# An antibody Fv against a Chloroflexota cytoplasmic protein

The target's only tryptophan sits in a loop at one side of the binding site, between a leucine and a glutamine. From there the surface runs across strands bearing an arginine, a leucine and acidic side chains, and on to a helix. The target is a cytoplasmic protein from an unclassified Chloroflexota bacterium, possibly just one domain of it.

Target sequence: MSLGVCTIQLRLPENHSLKDKRKVLKSVIARVRNKYNVAIAELDDQDLWQLATLGVACLSNDAQQVDKVLSKVVDFIAESRLDAEILDYHIEIMPFP

Starting Fv: VH: QVQLQESGAELVRPGASVKLSCKASGYTINYQAINWVKQRPGQGLEWIGNIKPATDDTNYNQKFKDKATLTVDKSSNTAYIQLSSPTSEDSAVYYCTRYGENAYYWGQGTTLTVSA VL: DIQLTQSPALMSASPGEKVTMTCSASSSVLAVYWYQQKPRSSPKPWIYLTSNLTSGVPARFSGSGSGTSYSLTISSMEAEDAATYYCQQFFSYPFTFGGGTKLELK

Predicted complex (target, then binder):
């Protein structure tokens, strides 16, 4: 079994409040969940409403499929016209258990 | 290790277009925006603009919108800035940068000299 | 455009002195970044998100501020701290830098 995790740092340039941040992140998270079989959530709780960190997780028997799925999630976010810009990302794949 | 290797110093005549390069190593130019920064002696640092490699979307500082064109060639893992109709005011060091690990990685800079 | 004004433009400090320089924004920003630049070198990331030291930055450095008013402090000047320091914001296009504070060893 392989576990893949991905952290994605976002800049949210059109946000003017924490309420705006929650709205944009809720939309990003919902769209990812609708398209990919992954766990996804906001990881940090800094009070900077123009920045966010998402965590994404995927389990499979096949390490190549885990990497492919996480890479597609990053592609999806990067190519979308959501009010979110990728600053950085990191994918790590490990044996599980 | 992430590195941005910029092209060597350039000496050009006024009016001739020039294209400066920024080659990435230690990562693939896929997602993080590549920014360009100009530094003239005595004037500090000016942000020129950035390009988002996934969509080729660009954001320009209005001051540079008619001067600079930003592109990325993913096959060569290289970002470019093209400067149109250079004048002596374009003589500066040009840096490429990208964000990562809570900091900006900076290239070493390319010195452009526009002769009189 | 958000203008960042750094003060002073030039200052000197003797070894061991406390140094404080400021970065004022023309309108509120969420945070600033600080860079150290020495002659013939690219700017080096120094402080991110107002108060966090980048890796390898000595603990004598600190950053603070919010809204329109930010500062960088060196608790005890050392010779290697002589450099030009720039603040930056990247929350509103166009991204902007301060004009710099040149810190010289007295």
């Amino acid at each position: 079994m392989s576990l893949g995790v991905c952290t994605i740092q976002l800049r949210l340039p059109e946000n003017h409040s924490l309420k705006d941040k929650r709205k944009v992140l809720k939309s990003v998270i919902a769209r990812v969940r609708n398209k990919y079989n992954v766990a996804i959530a906001e990881l940090d709780d800094q009070d900077l409403w123009q920045l966010a960190t998402l965590g994404v997780a995927c389990l499979s028997n096949d390490a190549q499929q885990v990497d492919k799925v996480l890479s597609k999630v990053v592609d999806f976010i990067a190519e979308s016209r959501l009010d979110a810009e990728i600053l950085d990302y990191h994918i790590e794949i490990m044996p599980f258990p | 290790q992430v590195q941005l290797q910029e092209s060597g110093a350039e000496l050009v005549r006024p009016g001739a277009s020039v294209k400066l390069s920024c080659k990435a190593s230690g990562y693939t130019i896929n997602y993080q925006a590549i920014n360009w920064v100009k530094q003239r002696p005595g004037q500090g640092l000016e942000w020129i603009g950035n390009i988002k490699p996934a969509t080729d979307d660009t954001n320009y500082n209005q001051k540079f919108k008619d001067k600079a064109t930003l592109t990325v060639d993913k096959s060569s893992n290289t970002a470019y800035i093209q400067l149109s109709s250079p004048t002596s005011e374009d003589s500066a060091v040009y840096y490429c940068t990208r964000y990562g690990e809570n900091a900006y990685y900076w290239g070493q800079g390319t010195t452009l000299t526009v002769s009189a | 455009d958000i203008q960042l004004t750094q003060s002073p433009a030039l200052m000197s400090a003797s070894p061991g002195e406390k140094v404080t320089m400021t970065c004022s924004a023309s309108s509120s920003v969420l945070a600033v970044y600080w860079y150290q630049q020495k002659p013939r070198s690219s700017p080096k990331p120094w402080i991110y998100l107002t108060s966090n030291l980048t890796s390898g930055v000595p603990a004598r450095f600190s950053g603070s501020g919010s809204g329109t008013s930010y500062s960088l402090t060196i608790s005890s000047m050392e010779a290697e701290d002589a450099a030009t320091y720039y603040c930056q914001q990247f929350f509103s296009y166009p991204f902007t830098f301060g004009g710099g504070t040149k810190l010289e060893l007295k």

All structures and binding outcomes here are computed, and none is measured. Numbering is sequential along each chain, not by an antibody convention. Each variant carries one mutation and is compared with the template, the best design up to that point.

In the starting model, the heavy chain covers the target's helix and the strand from E85 to Y89, while the light chain meets target R11 and the stretch from L48 to L51.

## The heavy chain over the strand and helix

The variant with Y to V at heavy-chain position 99, modelled in complex with the target, is seemingly a much weaker binder. The CDR-H3 tyrosine rests against target L87, whereas the valine variant finds no reliable docking position. Valine is hydrophobic too, but probably too short to replace the ring.

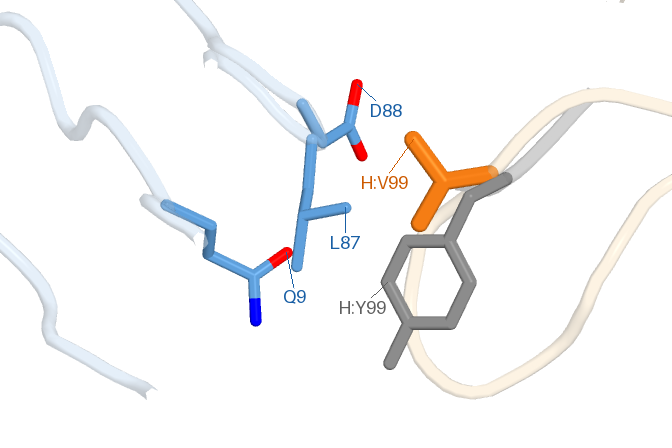
Heavy-chain Y to V at position 99, laid onto the template's pose near target Q9, L87 and D88, with the old side chain gray, the new one orange and target residues blue. Dashes in these pictures mark polar contacts in a single prediction; the text counts only contacts that most of the models share.

The Y to R variant at heavy-chain position 99 is one to drop, with far worse predicted binding. Again the model cannot settle on a complex. Arginine has length, but its charged tip is presumably a poor partner for target L87 and may be unwelcome near target R11.

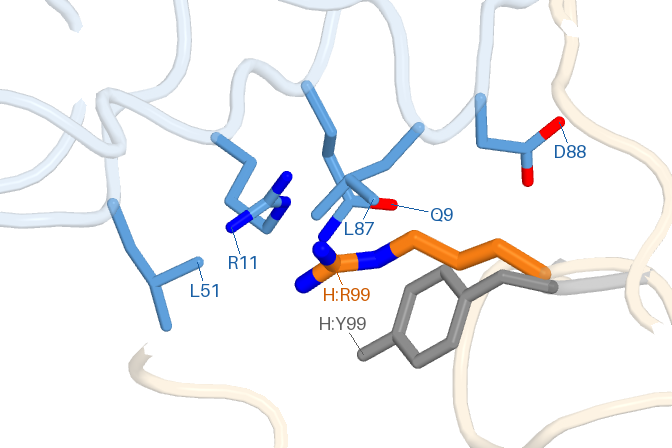
Heavy-chain Y to R at position 99, laid onto the template's pose near target R11, L87 and D88.

Carrying Y to L at heavy-chain position 31, the Fv is predicted to bind about as well as the template, which stays. This CDR-H1 tyrosine lies across target V74, D75, A78, I86 and Y89 and hydrogen-bonds to D75. Leucine keeps only A78 and Y89. The contacts do not explain why so much can go at so little cost, though a smaller hydrophobic group may simply suffice.

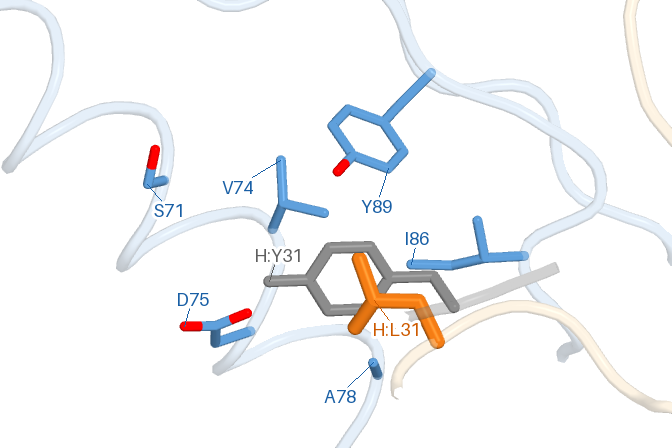
Heavy-chain Y to L at position 31, with target V74, D75, A78, I86 and Y89.

## CDR-L3 and the target's loops

Modelled with the target, the variant with Y to A at light-chain position 93 seems no different as a binder, and is not kept. The tyrosine leans on target R11 and hydrogen-bonds to it, while alanine makes no consistent contact. Light-chain F90 and F95 also lie against that arginine, which may make this ring redundant.

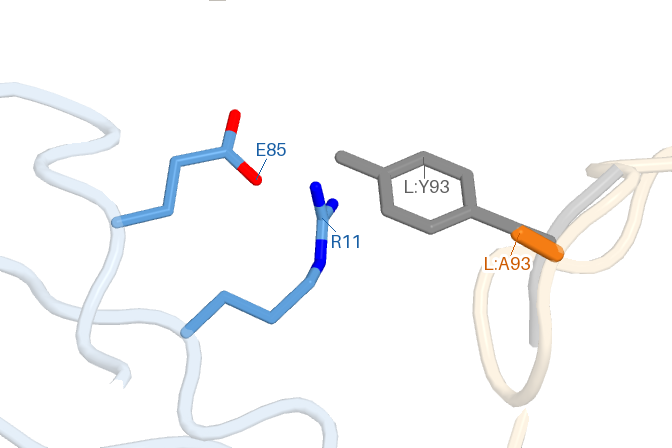
Light-chain Y to A at position 93, with target R11 and E85.

The F to L variant at light-chain position 91 is a keeper, predicted to bind better. Phenylalanine touches target Q50 and L51. Leucine sits against Q50 and H16 instead, and its backbone hydrogen-bonds to Q50 and to the backbone of E14. The smaller side chain probably lets CDR-L3 approach closely enough for these main-chain bonds, outweighing the hydrogen bonds the heavy chain loses to target D88 and Q9. This becomes the template.

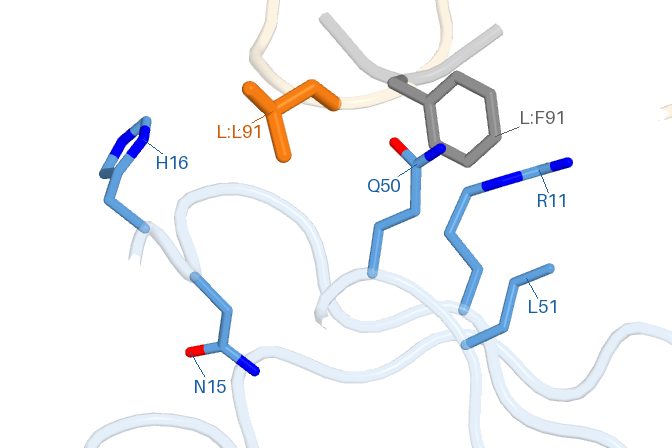
Light-chain F to L at position 91, with target H16, Q50 and L51.

## CDR-H2 and CDR-H3 along the strands

With K to H at heavy-chain position 52, the Fv is expected to bind far worse than the template. This CDR-H2 lysine, paired with target E85 at the start, now hydrogen-bonds to the backbone of target A84. The histidine variant has no dependable pose. A short, mostly neutral ring probably cannot stand in for an amine on a long, flexible arm.

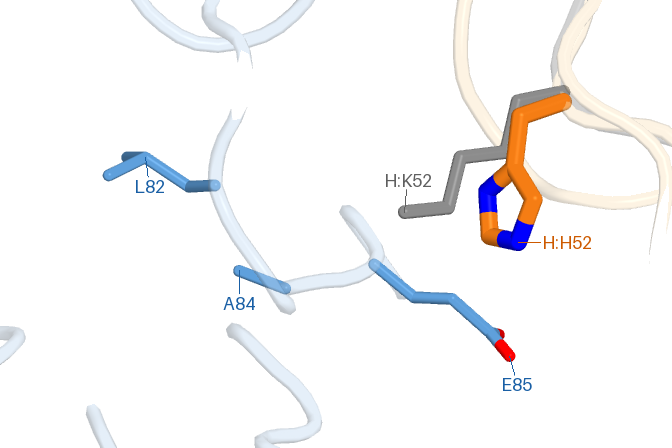
Heavy-chain K to H at position 52, laid onto the template's pose near target L82, A84 and E85.

The variant with Y to L at heavy-chain position 104 comes out of the modelling as a weaker binder. In the current template this CDR-H3 tyrosine hydrogen-bonds to target R11. Leucine has no polar group to offer and makes no lasting contact, and the backbone bond from heavy-chain E101 to target D88 also goes. The tyrosine may therefore help position the loop.

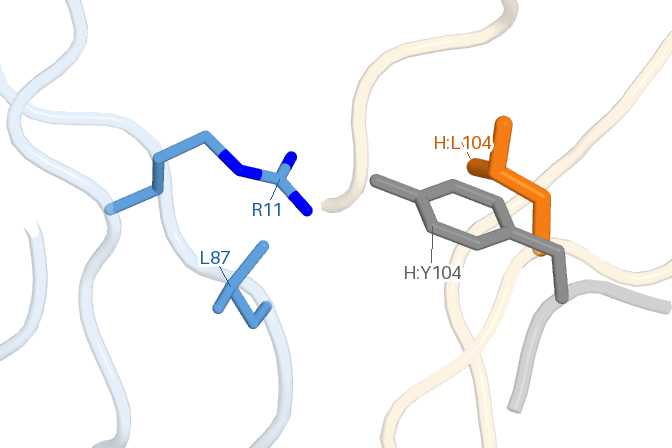
Heavy-chain Y to L at position 104, with target R11 and L87.

## CDR-L3 beside E14 and H16

The S to D variant at light-chain position 92 earns its place, with better predicted binding. Serine hydrogen-bonds to target E14. Aspartate nestles against both E14 and H16 and hydrogen-bonds to the histidine. Two carboxylates so close would ordinarily repel, so the H16 interaction presumably more than pays for it. The template now carries light-chain L91 and D92.

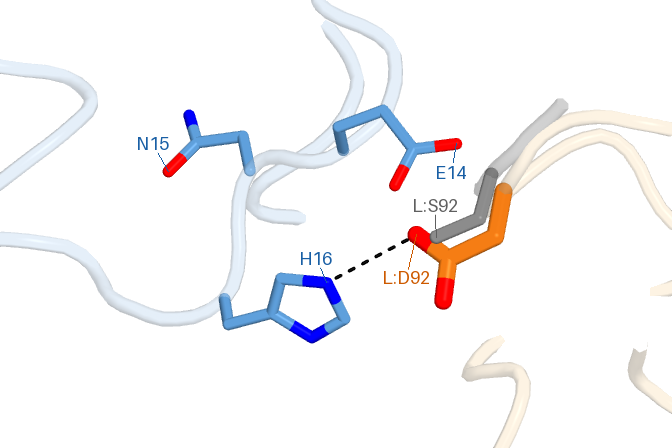
Light-chain S to D at position 92, with target E14, N15 and H16.

## The heavy chain from L82 to D88, and R11

Carrying Y to T at heavy-chain position 99, the Fv is predicted to bind far worse than the template. Threonine still touches target L87, but heavy-chain Q32 leaves that leucine and heavy-chain K52 loses its bond to target A84. New polar contacts from heavy-chain Q32 and R98 to target D88 do not compensate. As with valine, a small branched side chain seems unable to do the ring's job.

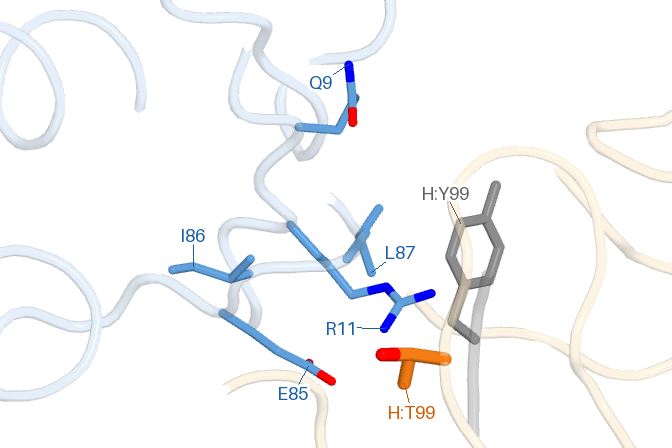
Heavy-chain Y to T at position 99, with target E85, I86 and L87.

The variant with K to N at heavy-chain position 52 is, in the model, a much weaker binder. In this template the lysine lies along target E85 and hydrogen-bonds to the backbone of both L82 and A84. With asparagine, no convincing complex emerges. Its amide can donate hydrogen bonds, but like histidine it lacks the lysine's reach and firm positive charge.

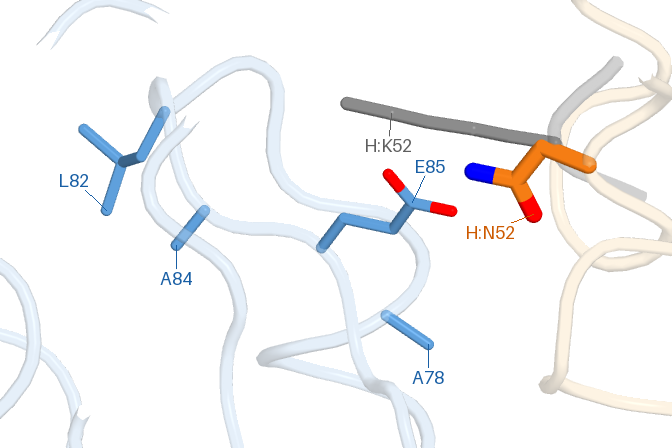
Heavy-chain K to N at position 52, with target L82, A84 and E85.

The Y to W variant at heavy-chain position 99 is set aside, as it is predicted to bind worse. Tryptophan keeps the contact with target L87, but heavy-chain E101 loses its backbone bond to target D88. The setback is milder than with valine, arginine or threonine, which suggests that an aromatic ring suits this spot and that the bulkier indole disturbs the loop.

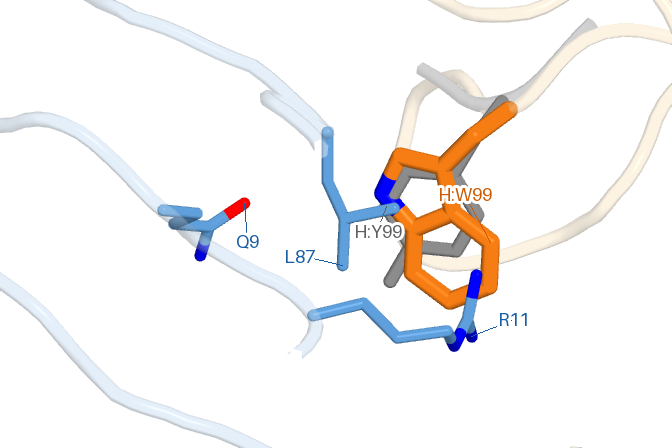
Heavy-chain Y to W at position 99, with target Q9, R11 and L87.

With Y to W at heavy-chain position 104, the Fv is expected to bind worse than the template. The hydrogen bond to target R11 disappears, and tryptophan finds no stable contact of its own. Among other shifts, heavy-chain K52 trades the backbone of target A84 for a salt bridge with E85. A ring alone seems insufficient, probably because the indole cannot accept a hydrogen bond as the hydroxyl does.

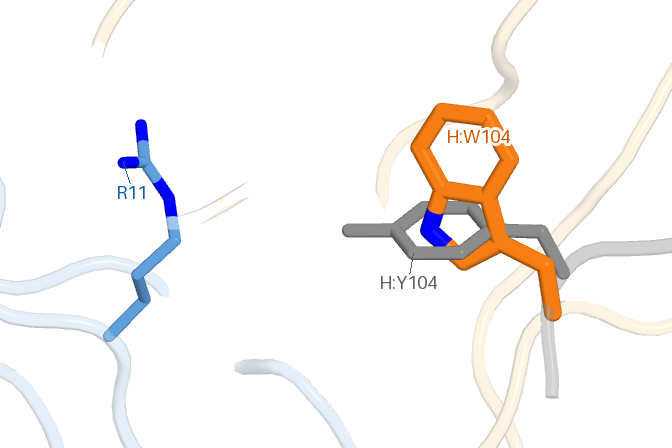
Heavy-chain Y to W at position 104, with target R11.

## CDR-L1 and the tryptophan loop

The variant with A to I at light-chain position 31, modelled on the target, is seemingly a stronger binder. Alanine only grazes target Q50, while isoleucine reaches L48, Q50 and L51, and light-chain L91 gains a contact with target W49. Light-chain L30 and L49 give up target Q50 and L51 respectively, so isoleucine appears to take over this largely hydrophobic patch and fill it more snugly. It joins the template.

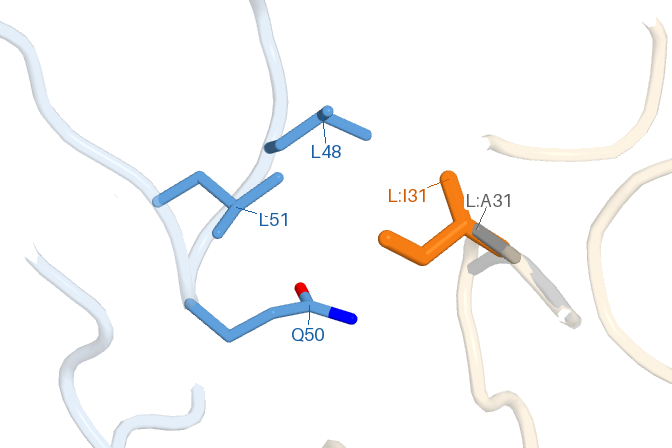
Light-chain A to I at position 31, with target L48, Q50 and L51.

## The heavy chain at R11 and A84

The Y to D variant at heavy-chain position 104 is a discard, with far worse predicted binding. The tyrosine's bond to target R11 gives way to a complex the model cannot place with confidence. Aspartate looks a natural partner for arginine, but is probably too short to reach it, and adds negative charge to a loop facing an acidic strand.

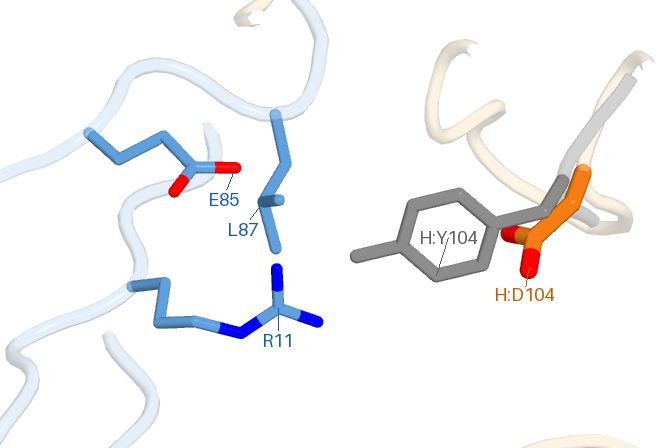
Heavy-chain Y to D at position 104, laid onto the template's pose near target R11, E85 and L87.

Carrying K to H at heavy-chain position 52, this time on the newer template, the Fv is again predicted to bind far worse. Lysine holds the backbone of target A84 and lies against E85, whereas histidine yields no trustworthy pose. The light-chain gains do not appear to lessen the need for this lysine.

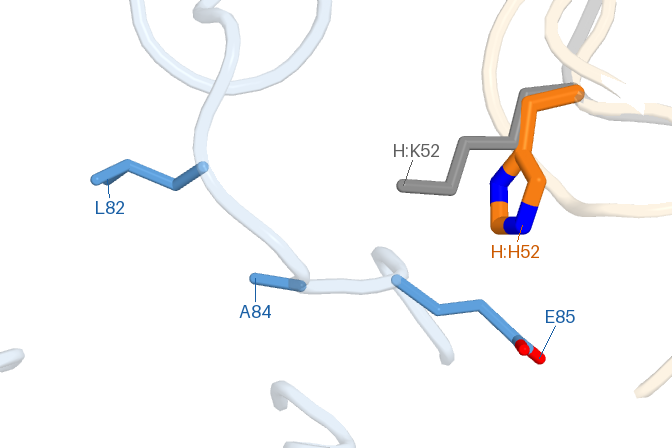
Heavy-chain K to H at position 52, laid onto the newer template's pose near target L82, A84 and E85.

## The whole interface

The best design combines three light-chain mutations: A to I at position 31, F to L at position 91 and S to D at position 92. It is predicted to bind far better than the starting Fv, with a confidently modelled interface.

Final Fv: VH: QVQLQESGAELVRPGASVKLSCKASGYTINYQAINWVKQRPGQGLEWIGNIKPATDDTNYNQKFKDKATLTVDKSSNTAYIQLSSPTSEDSAVYYCTRYGENAYYWGQGTTLTVSA VL: DIQLTQSPALMSASPGEKVTMTCSASSSVLIVYWYQQKPRSSPKPWIYLTSNLTSGVPARFSGSGSGTSYSLTISSMEAEDAATYYCQQFLDYPFTFGGGTKLELK

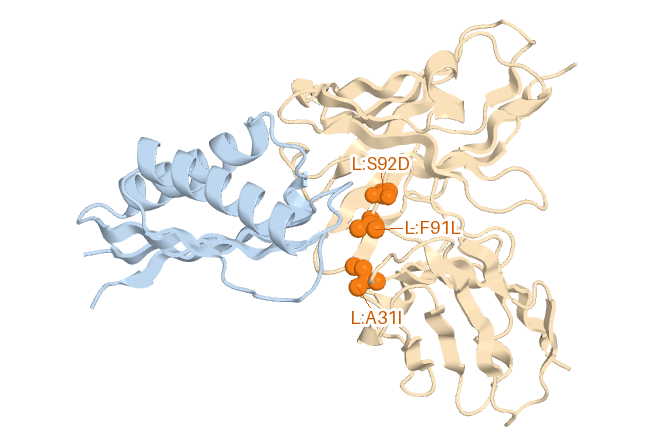
The whole final complex, with the target pale blue, the binder pale orange and the side chains that differ from the start as orange spheres.

On the heavy chain, the predictions favor tyrosine at position 99 against target L87, tyrosine at 104 to hydrogen-bond with R11, and lysine at 52 to reach past E85 to the backbone of A84. Every replacement tried at these positions lowers predicted binding, with small or charged residues at 99, aspartate at 104, and histidine or asparagine at 52 most to be avoided. Heavy-chain Y31 and light-chain Y93 look more forgiving, though each is tested just once, in the starting design.

On the light chain, the predictions favor a close fit to the target's loops. That means a branched hydrophobic side chain at 31 for target L48, Q50 and L51, leucine in place of phenylalanine at 91 so the backbone can meet E14 and Q50, and aspartate at 92 to engage H16 despite the neighboring negative charge.